The site on this DUF1496 domain-containing protein from Pseudomonadota poses a mixed chemical problem. Aspartates and arginines lie among loops rich in proline and glycine, so an antibody Fv has to accommodate both kinds of charge while fitting against exposed backbone and small nonpolar rings. All structures and outcomes here are computed, with each effect resting on a prediction of the interface and none on a measurement.

Target sequence: MIRGLLLVAAMGGATASDDAKDLAKALAGRTPGKPETCVSPSRVGAPQVIGDHTLLYRDGGRIWRNDLPDGCPGLDDDAIVVTEVYGGQLCRNDQFYTLERTGSTIPGPRCRLGSFVPWDKPR

Starting Fv: VH: QVQLQQPGAELVKPGASVKLSCKASGYTFTGYYMHWVKQRPGRGLEWIGRIAPGNGRTAYNEKFKSKATLTVDKPSSTAYMALSSLTSADSAVYYCARLENWGTTYGAYWGQGTTLTVSS VL: QAVVTQESALTTSPGETVTLTCRSSTGAAADHPYANWVQEKPDHLFTGLIGGTSERMPGVPARFSGSLIGDKAALTITGGQTEDEAIYFCALRYNGLIVFGGGTKLTVL

Computed backbone of the complex, before any changes:
Amino acid sequence: MIRGLLLVAAMGGATASDDAKDLAKALAGRTPGKPETCVSPSRVGAPQVIGDHTLLYRDGGRIWRNDLPDGCPGLDDDAIVVTEVYGGQLCRNDQFYTLERTGSTIPGPRCRLGSFVPWDKPR
Amino acid sequence: QVQLQQPGAELVKPGASVKLSCKASGYTFTGYYMHWVKQRPGRGLEWIGRIAPGNGRTAYNEKFKSKATLTVDKPSSTAYMALSSLTSADSAVYYCARLENWGTTYGAYWGQGTTLTVSS
Amino acid sequence: QAVVTQESALTTSPGETVTLTCRSSTGAAADHPYANWVQEKPDHLFTGLIGGTSERMPGVPARFSGSLIGDKAALTITGGQTEDEAIYFCALRYNGLIVFGGGTKLTVL
């Protein structure tokens, strides 16, 4: 009881180990390609959030990995990512903010995207 | 208008622990990471880690994972860094800093630093 | 664990252009495209100069510019002034983590 509770308590919040495991699972069997500055927003949907510093955008069989160089405070897997798109493309350094799914309409702070790295399954 | 207030000095004995404080004002405390940085003469700057005050999520430089613990008190807008098992190598100036630098109105903000002296 | 390397010291003269560089041990700076530059003057006076590799912070003189040169991040001071004598730190950012370089002491003679 006490030994098991202490071990479980170490995993009670989101941790870097949990984030790394989620990222590895999402990218399993894939290899990274050349970074791109922009992607088409019409080809990708809402991103999957990994921790507070990685967004994954699905584009058919491809996953675009976007690591946030500065991170984004308040970003977690429950956050809604709202991106302001200019010029018809979603690009490095474009701004986004977060909304809480639990009913808050007050936007979180503005954050910025990094580059888009394609992750594909081998031929 | 953004201010990060730190005590000027702390004197502690080897083997003890200390909890350094950083009082933030002039901005929404939960909207930005709080970073901690160590400076020793001739050794430059070392990034210790950061904390997201809204949810308590932390990230640490691997070198400091067993040394430093970052926490916040949201009601008082105060960030804390606890340093454990102090040695003379921990004698340094420690800064809290808000280091997000993008957009038209954001800038880097540094506390004045706390000089920690570990001496018997 | 990444190591960020900078020149330990550089000397320039007023009016000259000088370039400071910043290199990651884990790869080209293009693999970490988000470099920050920070100036330290006496009495622990820190000023952020450049973020996002090339974005000048508000109030920073136009003579400071950031760029990528080959596999390195670079800070260029065009027409340096005596007040630019300082220590300049590079910080590379990746996944919300920060690694500082050892700092470059710039002497202006």

Numbering is sequential along each chain. Each variant is built on the baseline, the best design up to that point, and compared with it.

## Light-chain A29V

The A29V variant's predicted affinity for the target is maintained. Neither alanine nor valine at this CDR-L1 position makes steady contact with the target, so the added bulk probably has nothing to act on. The baseline stays.

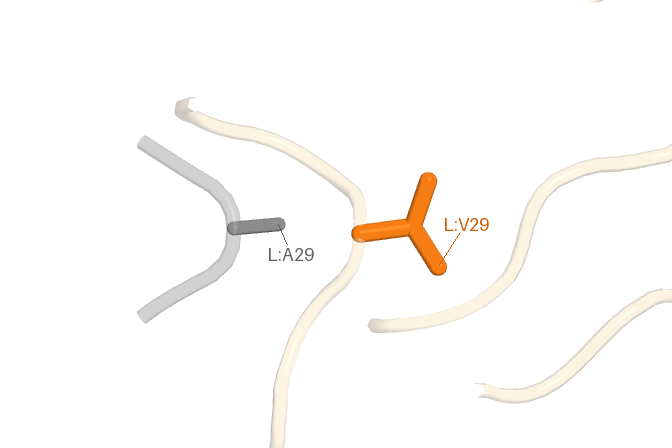
Light-chain A29V, with no target residue near enough to draw; close-ups show old side chains in gray, new ones in orange and target residues in blue. The close-ups each come from a single predicted structure, whose polar contacts are dashed; the description keeps to bonds found in a majority of the models.

## Light-chain Y34F+N95H

Y34F+N95H is predicted to bind more weakly than the baseline. In CDR-L1, phenylalanine keeps the tyrosine's packing on target P69 and R112. In CDR-L3, N95 lies against target H53 and D67, whereas histidine only grazes D67, and the pose shifts. Either the missing hydroxyl or the poorer fit at 95 could be responsible, and neither mutation is kept.

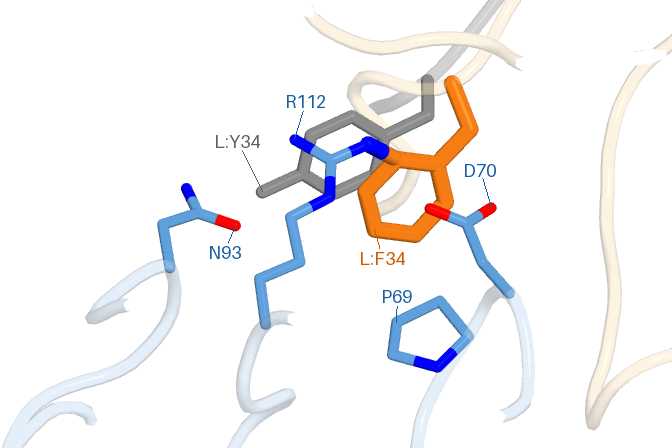
Light-chain Y34F with target P69, D70, N93 and R112, the old binder laid onto the new pose.

## Light-chain Y34K

For Y34K, the predicted outcome is a large loss of affinity. Y34 rests on target P69 and R112, and with lysine the Fv has no reliable placement. An aromatic face suits both proline and arginine, whereas lysine gives up the ring and probably brings like charges together. Y34 stays.

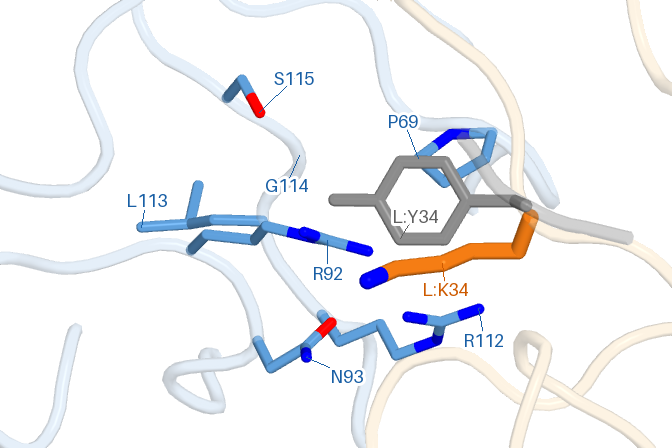
Light-chain Y34K laid onto the earlier pose, near target P69, R92, N93 and R112.

## Heavy-chain Y33F+E100N

The Y33F+E100N variant's predicted affinity increases. In CDR-H1, Y33 hydrogen-bonds to target D52 and the C72 backbone while packing on G71, C72 and P73. Phenylalanine gives up the hydrogen bonds but lies against all of these residues. In CDR-H3, E100 has no steady contact, and asparagine just reaches target D70.

The pose shifts. Heavy-chain N101 gains a backbone hydrogen bond to target D70, and light-chain Y34 gains one to the target D67 backbone while losing its packing on R112. Heavy-chain R57 moves from target G51 and D52 to D76. Removing a negative charge near D70 may help, but the mutations' effects cannot be separated. Both enter the baseline.

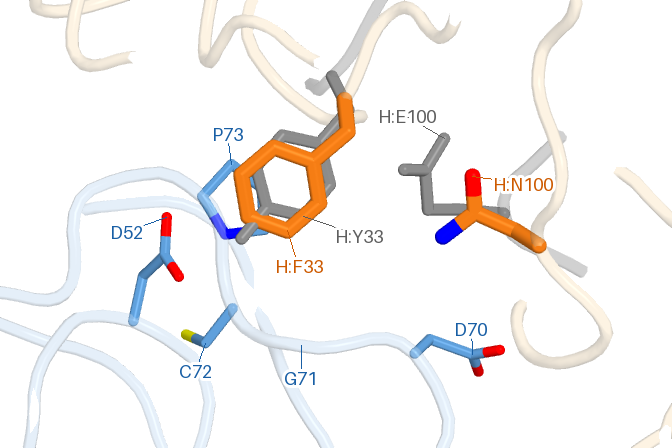
Heavy-chain Y33F+E100N with target D52, D70, G71, C72 and P73.

## Heavy-chain R50K

R50K is predicted to bind far more weakly than the baseline. R50, in CDR-H2, forms a salt bridge with target D52, and the lysine variant yields no dependable pose. Since the charge is unchanged, arginine's reach and flat, hydrogen-bonding guanidinium group are likely what matter. R50 stays.

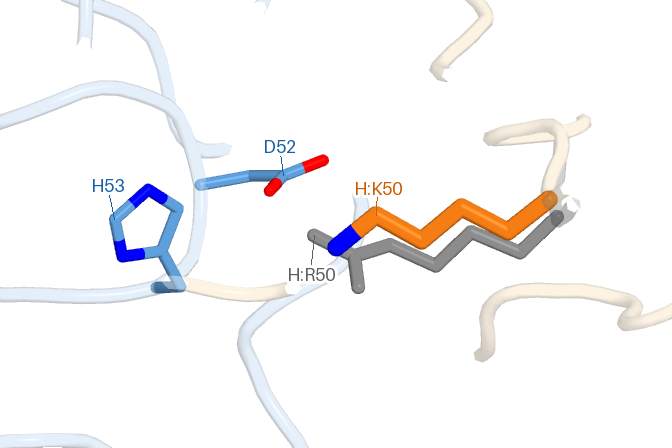
Heavy-chain R50K laid onto the earlier pose, near target D52 and H53.

## Heavy-chain G31T+N100I

For G31T+N100I, the prediction is essentially no change in affinity. G31, in CDR-H1, only brushes target P73 and P109, while threonine packs on P109. Isoleucine at 100 remains as marginal to target D70 as asparagine.

Elsewhere, light-chain H32 picks up target P35 and V117, and light-chain Y34 picks up L68. Heavy-chain R57 loses target D76, and heavy-chain N101 loses its bond to D70. These gains and losses may cancel, and the baseline stays.

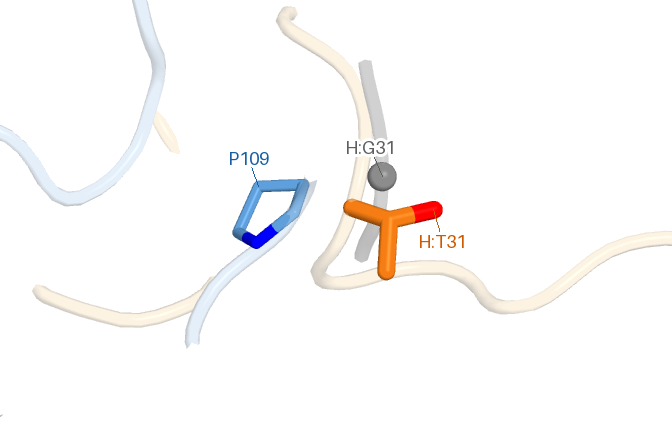
Heavy-chain G31T with target P109.

## Light-chain E55N

The E55N variant's predicted affinity decreases. E55, in CDR-L2, forms salt bridges with target R92 and R112, while the shorter, neutral asparagine makes no steady contact. The backbone hydrogen bond from light-chain G52 to target R92 also disappears. This basic patch appears to need an acidic partner, and E55 stays.

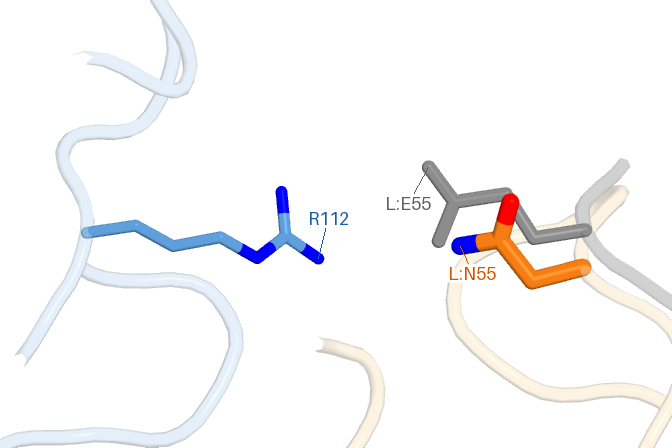
Light-chain E55N with target R112, the old binder laid onto the new pose.

## Heavy-chain R57E

R57E is expected to bind far more weakly than the baseline. R57, in CDR-H2, lies against target D76, and glutamate leaves the complex without a credible pose. Target D19 and D52 are also close, so the reversal probably trades attraction for repulsion. It is dropped.

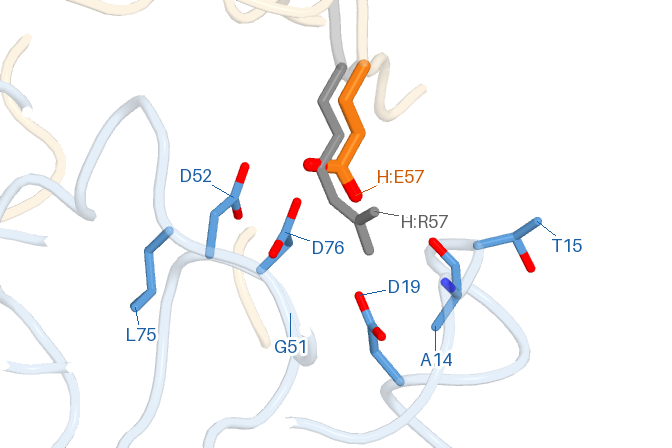
Heavy-chain R57E laid onto the earlier pose, near target D19, D52 and D76.

## Heavy-chain R57Y

For R57Y, the predicted outcome is a large loss of affinity. Tyrosine replaces the arginine beside target D76, and no trustworthy pose emerges. A neutral ring brings no like-charge repulsion, which suggests that losing the arginine is itself costly. R57 stays.

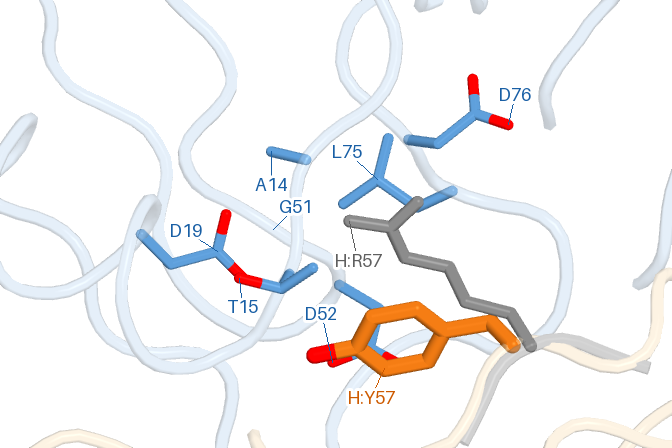
Heavy-chain R57Y laid onto the earlier pose, near target D19, D52 and D76.

## Heavy-chain F33R+R50N

The F33R+R50N variant's predicted affinity falls sharply. It removes both the ring covering target D52 and G71 to P73 and the R50 salt bridge to D52, and the Fv cannot be placed with confidence. An arginine at 33 apparently cannot stand in for the one at 50, though either mutation could cause the loss. Neither is kept.

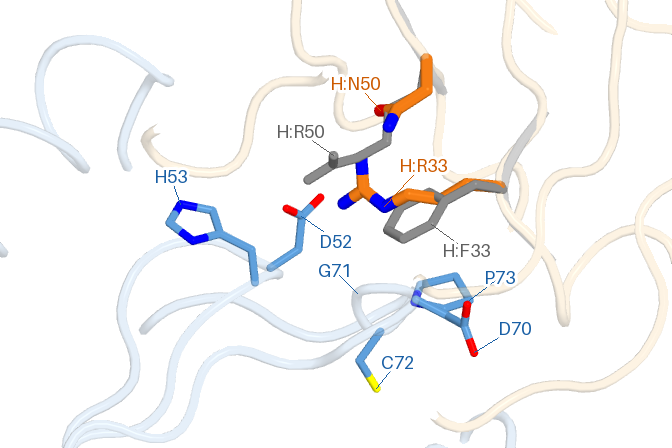
Heavy-chain F33R+R50N laid onto the earlier pose, near target D52, H53 and D70 to P73.

## Heavy-chain Y32H

Y32H is predicted to bind about as strongly as the baseline. Tyrosine and histidine at this CDR-H1 position both only skim target P73, so the choice of ring seems to matter little. The baseline is unchanged.

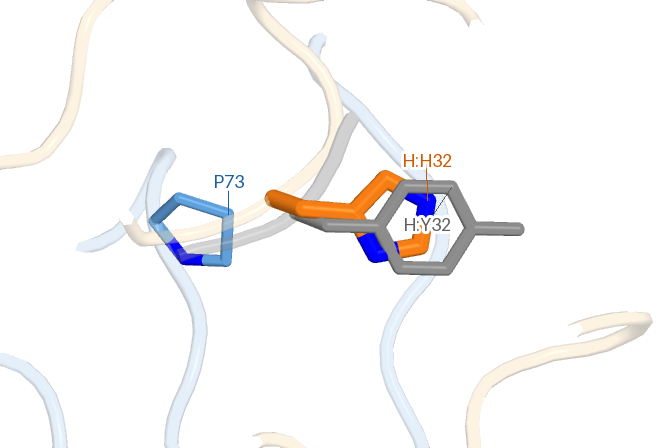
Heavy-chain Y32H with target P73.

## Heavy-chain R57L + light-chain R93E

For R57L+R93E, the prediction is a large loss of affinity. The Fv adopts a different pose, with leucine on target H53, D70 and G71 instead of D76. In CDR-L3, R93 hydrogen-bonds to the target P69 backbone, whereas glutamate cannot donate that bond and only grazes target Q95. Stripping positive charge from an aspartate-rich interface is a plausible cause, and both mutations are dropped.

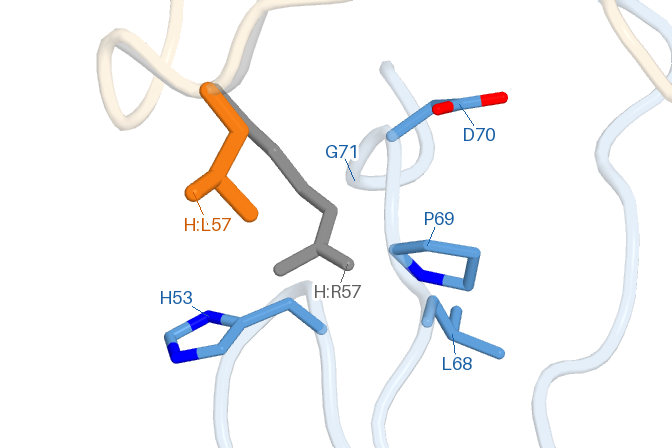
Heavy-chain R57L with target H53 and L68 to G71, the old binder laid onto the new pose.

## Heavy-chain F33Y + light-chain N95S

The F33Y+N95S variant's predicted affinity decreases. Tyrosine keeps the packing at 33 and restores hydrogen bonds to target D52 and the C72 backbone. Serine loses the hydrogen bond from N95 to target R65 and only brushes H53, and the pose shifts. Serine may be too short, or burying the tyrosine hydroxyl may cost more than it returns. F33 and N95 stay.

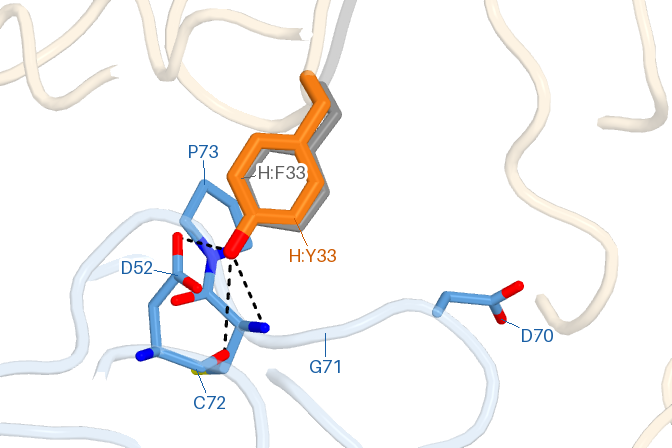
Heavy-chain F33Y with target D52 and D70 to P73.

## Heavy-chain R57L

R57L alone is predicted to bind far more weakly than the baseline. With leucine replacing the arginine against target D76, the pose becomes unreliable, as with glutamate and tyrosine, pointing again to a need for positive charge. This mutation could account for the R57L+R93E result, so the cost of light-chain R93E is unknown. R57 stays.

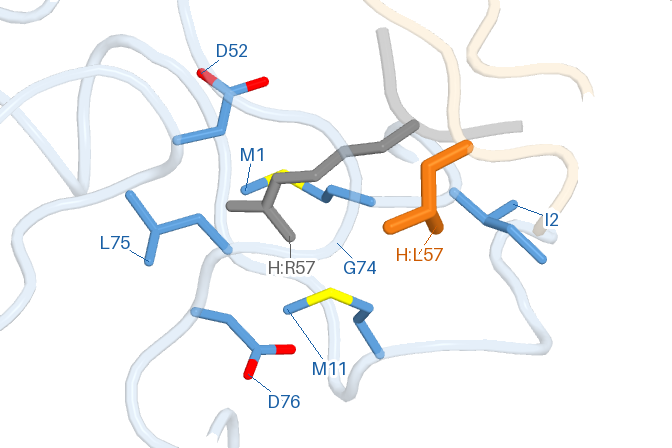
Heavy-chain R57L with nearby target residues, including D52, G74, L75 and D76.

## Heavy-chain G31Y

For G31Y, the predicted outcome is a gain of affinity. Where glycine only brushes target P73 and P109, tyrosine packs on P109. Light-chain Y34 gains target L68, while heavy-chain R57 leaves D76. Threonine also reaches P109 without a net gain, although alongside N100I, so the contacts alone do not explain the difference. A broad aromatic face may cover the proline better. G31Y enters the baseline.

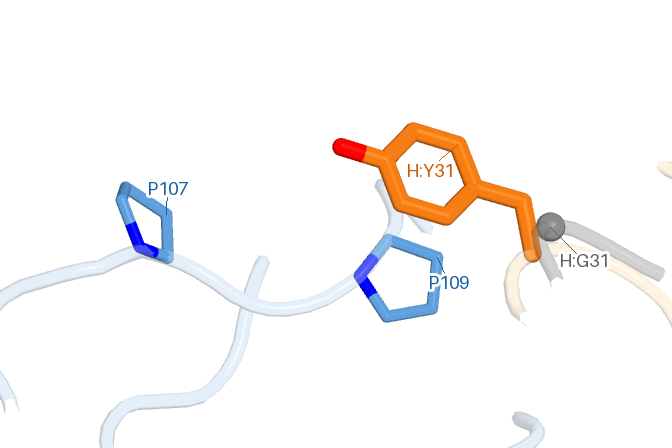
Heavy-chain G31Y with target P107 and P109.

## What the target wants

The best design carries heavy-chain G31Y+Y33F+E100N and the original light chain. It is predicted to bind more strongly than the starting Fv, with moderate confidence in the modelled interface.

Final Fv: VH: QVQLQQPGAELVKPGASVKLSCKASGYTFTYYFMHWVKQRPGRGLEWIGRIAPGNGRTAYNEKFKSKATLTVDKPSSTAYMALSSLTSADSAVYYCARLNNWGTTYGAYWGQGTTLTVSS VL: QAVVTQESALTTSPGETVTLTCRSSTGAAADHPYANWVQEKPDHLFTGLIGGTSERMPGVPARFSGSLIGDKAALTITGGQTEDEAIYFCALRYNGLIVFGGGTKLTVL

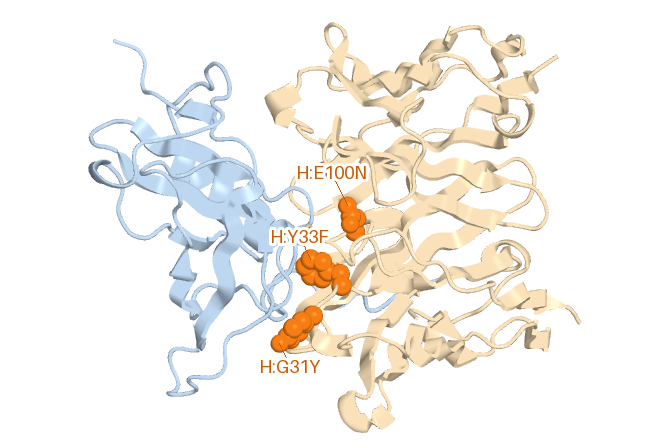
The final complex, with the target in pale blue, the binder in pale orange and side chains that differ from the start as orange spheres.

The predictions favor matching each charged patch. In the final model, heavy-chain R50 pairs with target D52, heavy-chain R57 with D19, and light-chain E55 with R112. They also favor aromatic rings on the prolines: heavy-chain Y31 on target P109, heavy-chain F33 on P73 and light-chain Y34 on P69.

Light-chain N95, bonded to target R65, and a neutral residue at heavy-chain 100 are favored only on evidence from paired mutations. Light-chain R93 contacts target P69 and D70 but is never varied alone, and heavy-chain W102, on target Q95 and R112, is untested. Light-chain 29 and heavy-chain 32 tolerate the conservative changes tried.

The predictions argue against replacing heavy-chain R50 or R57, even with lysine at 50, against neutralizing light-chain E55, and against exchanging the light-chain Y34 ring for a positive charge.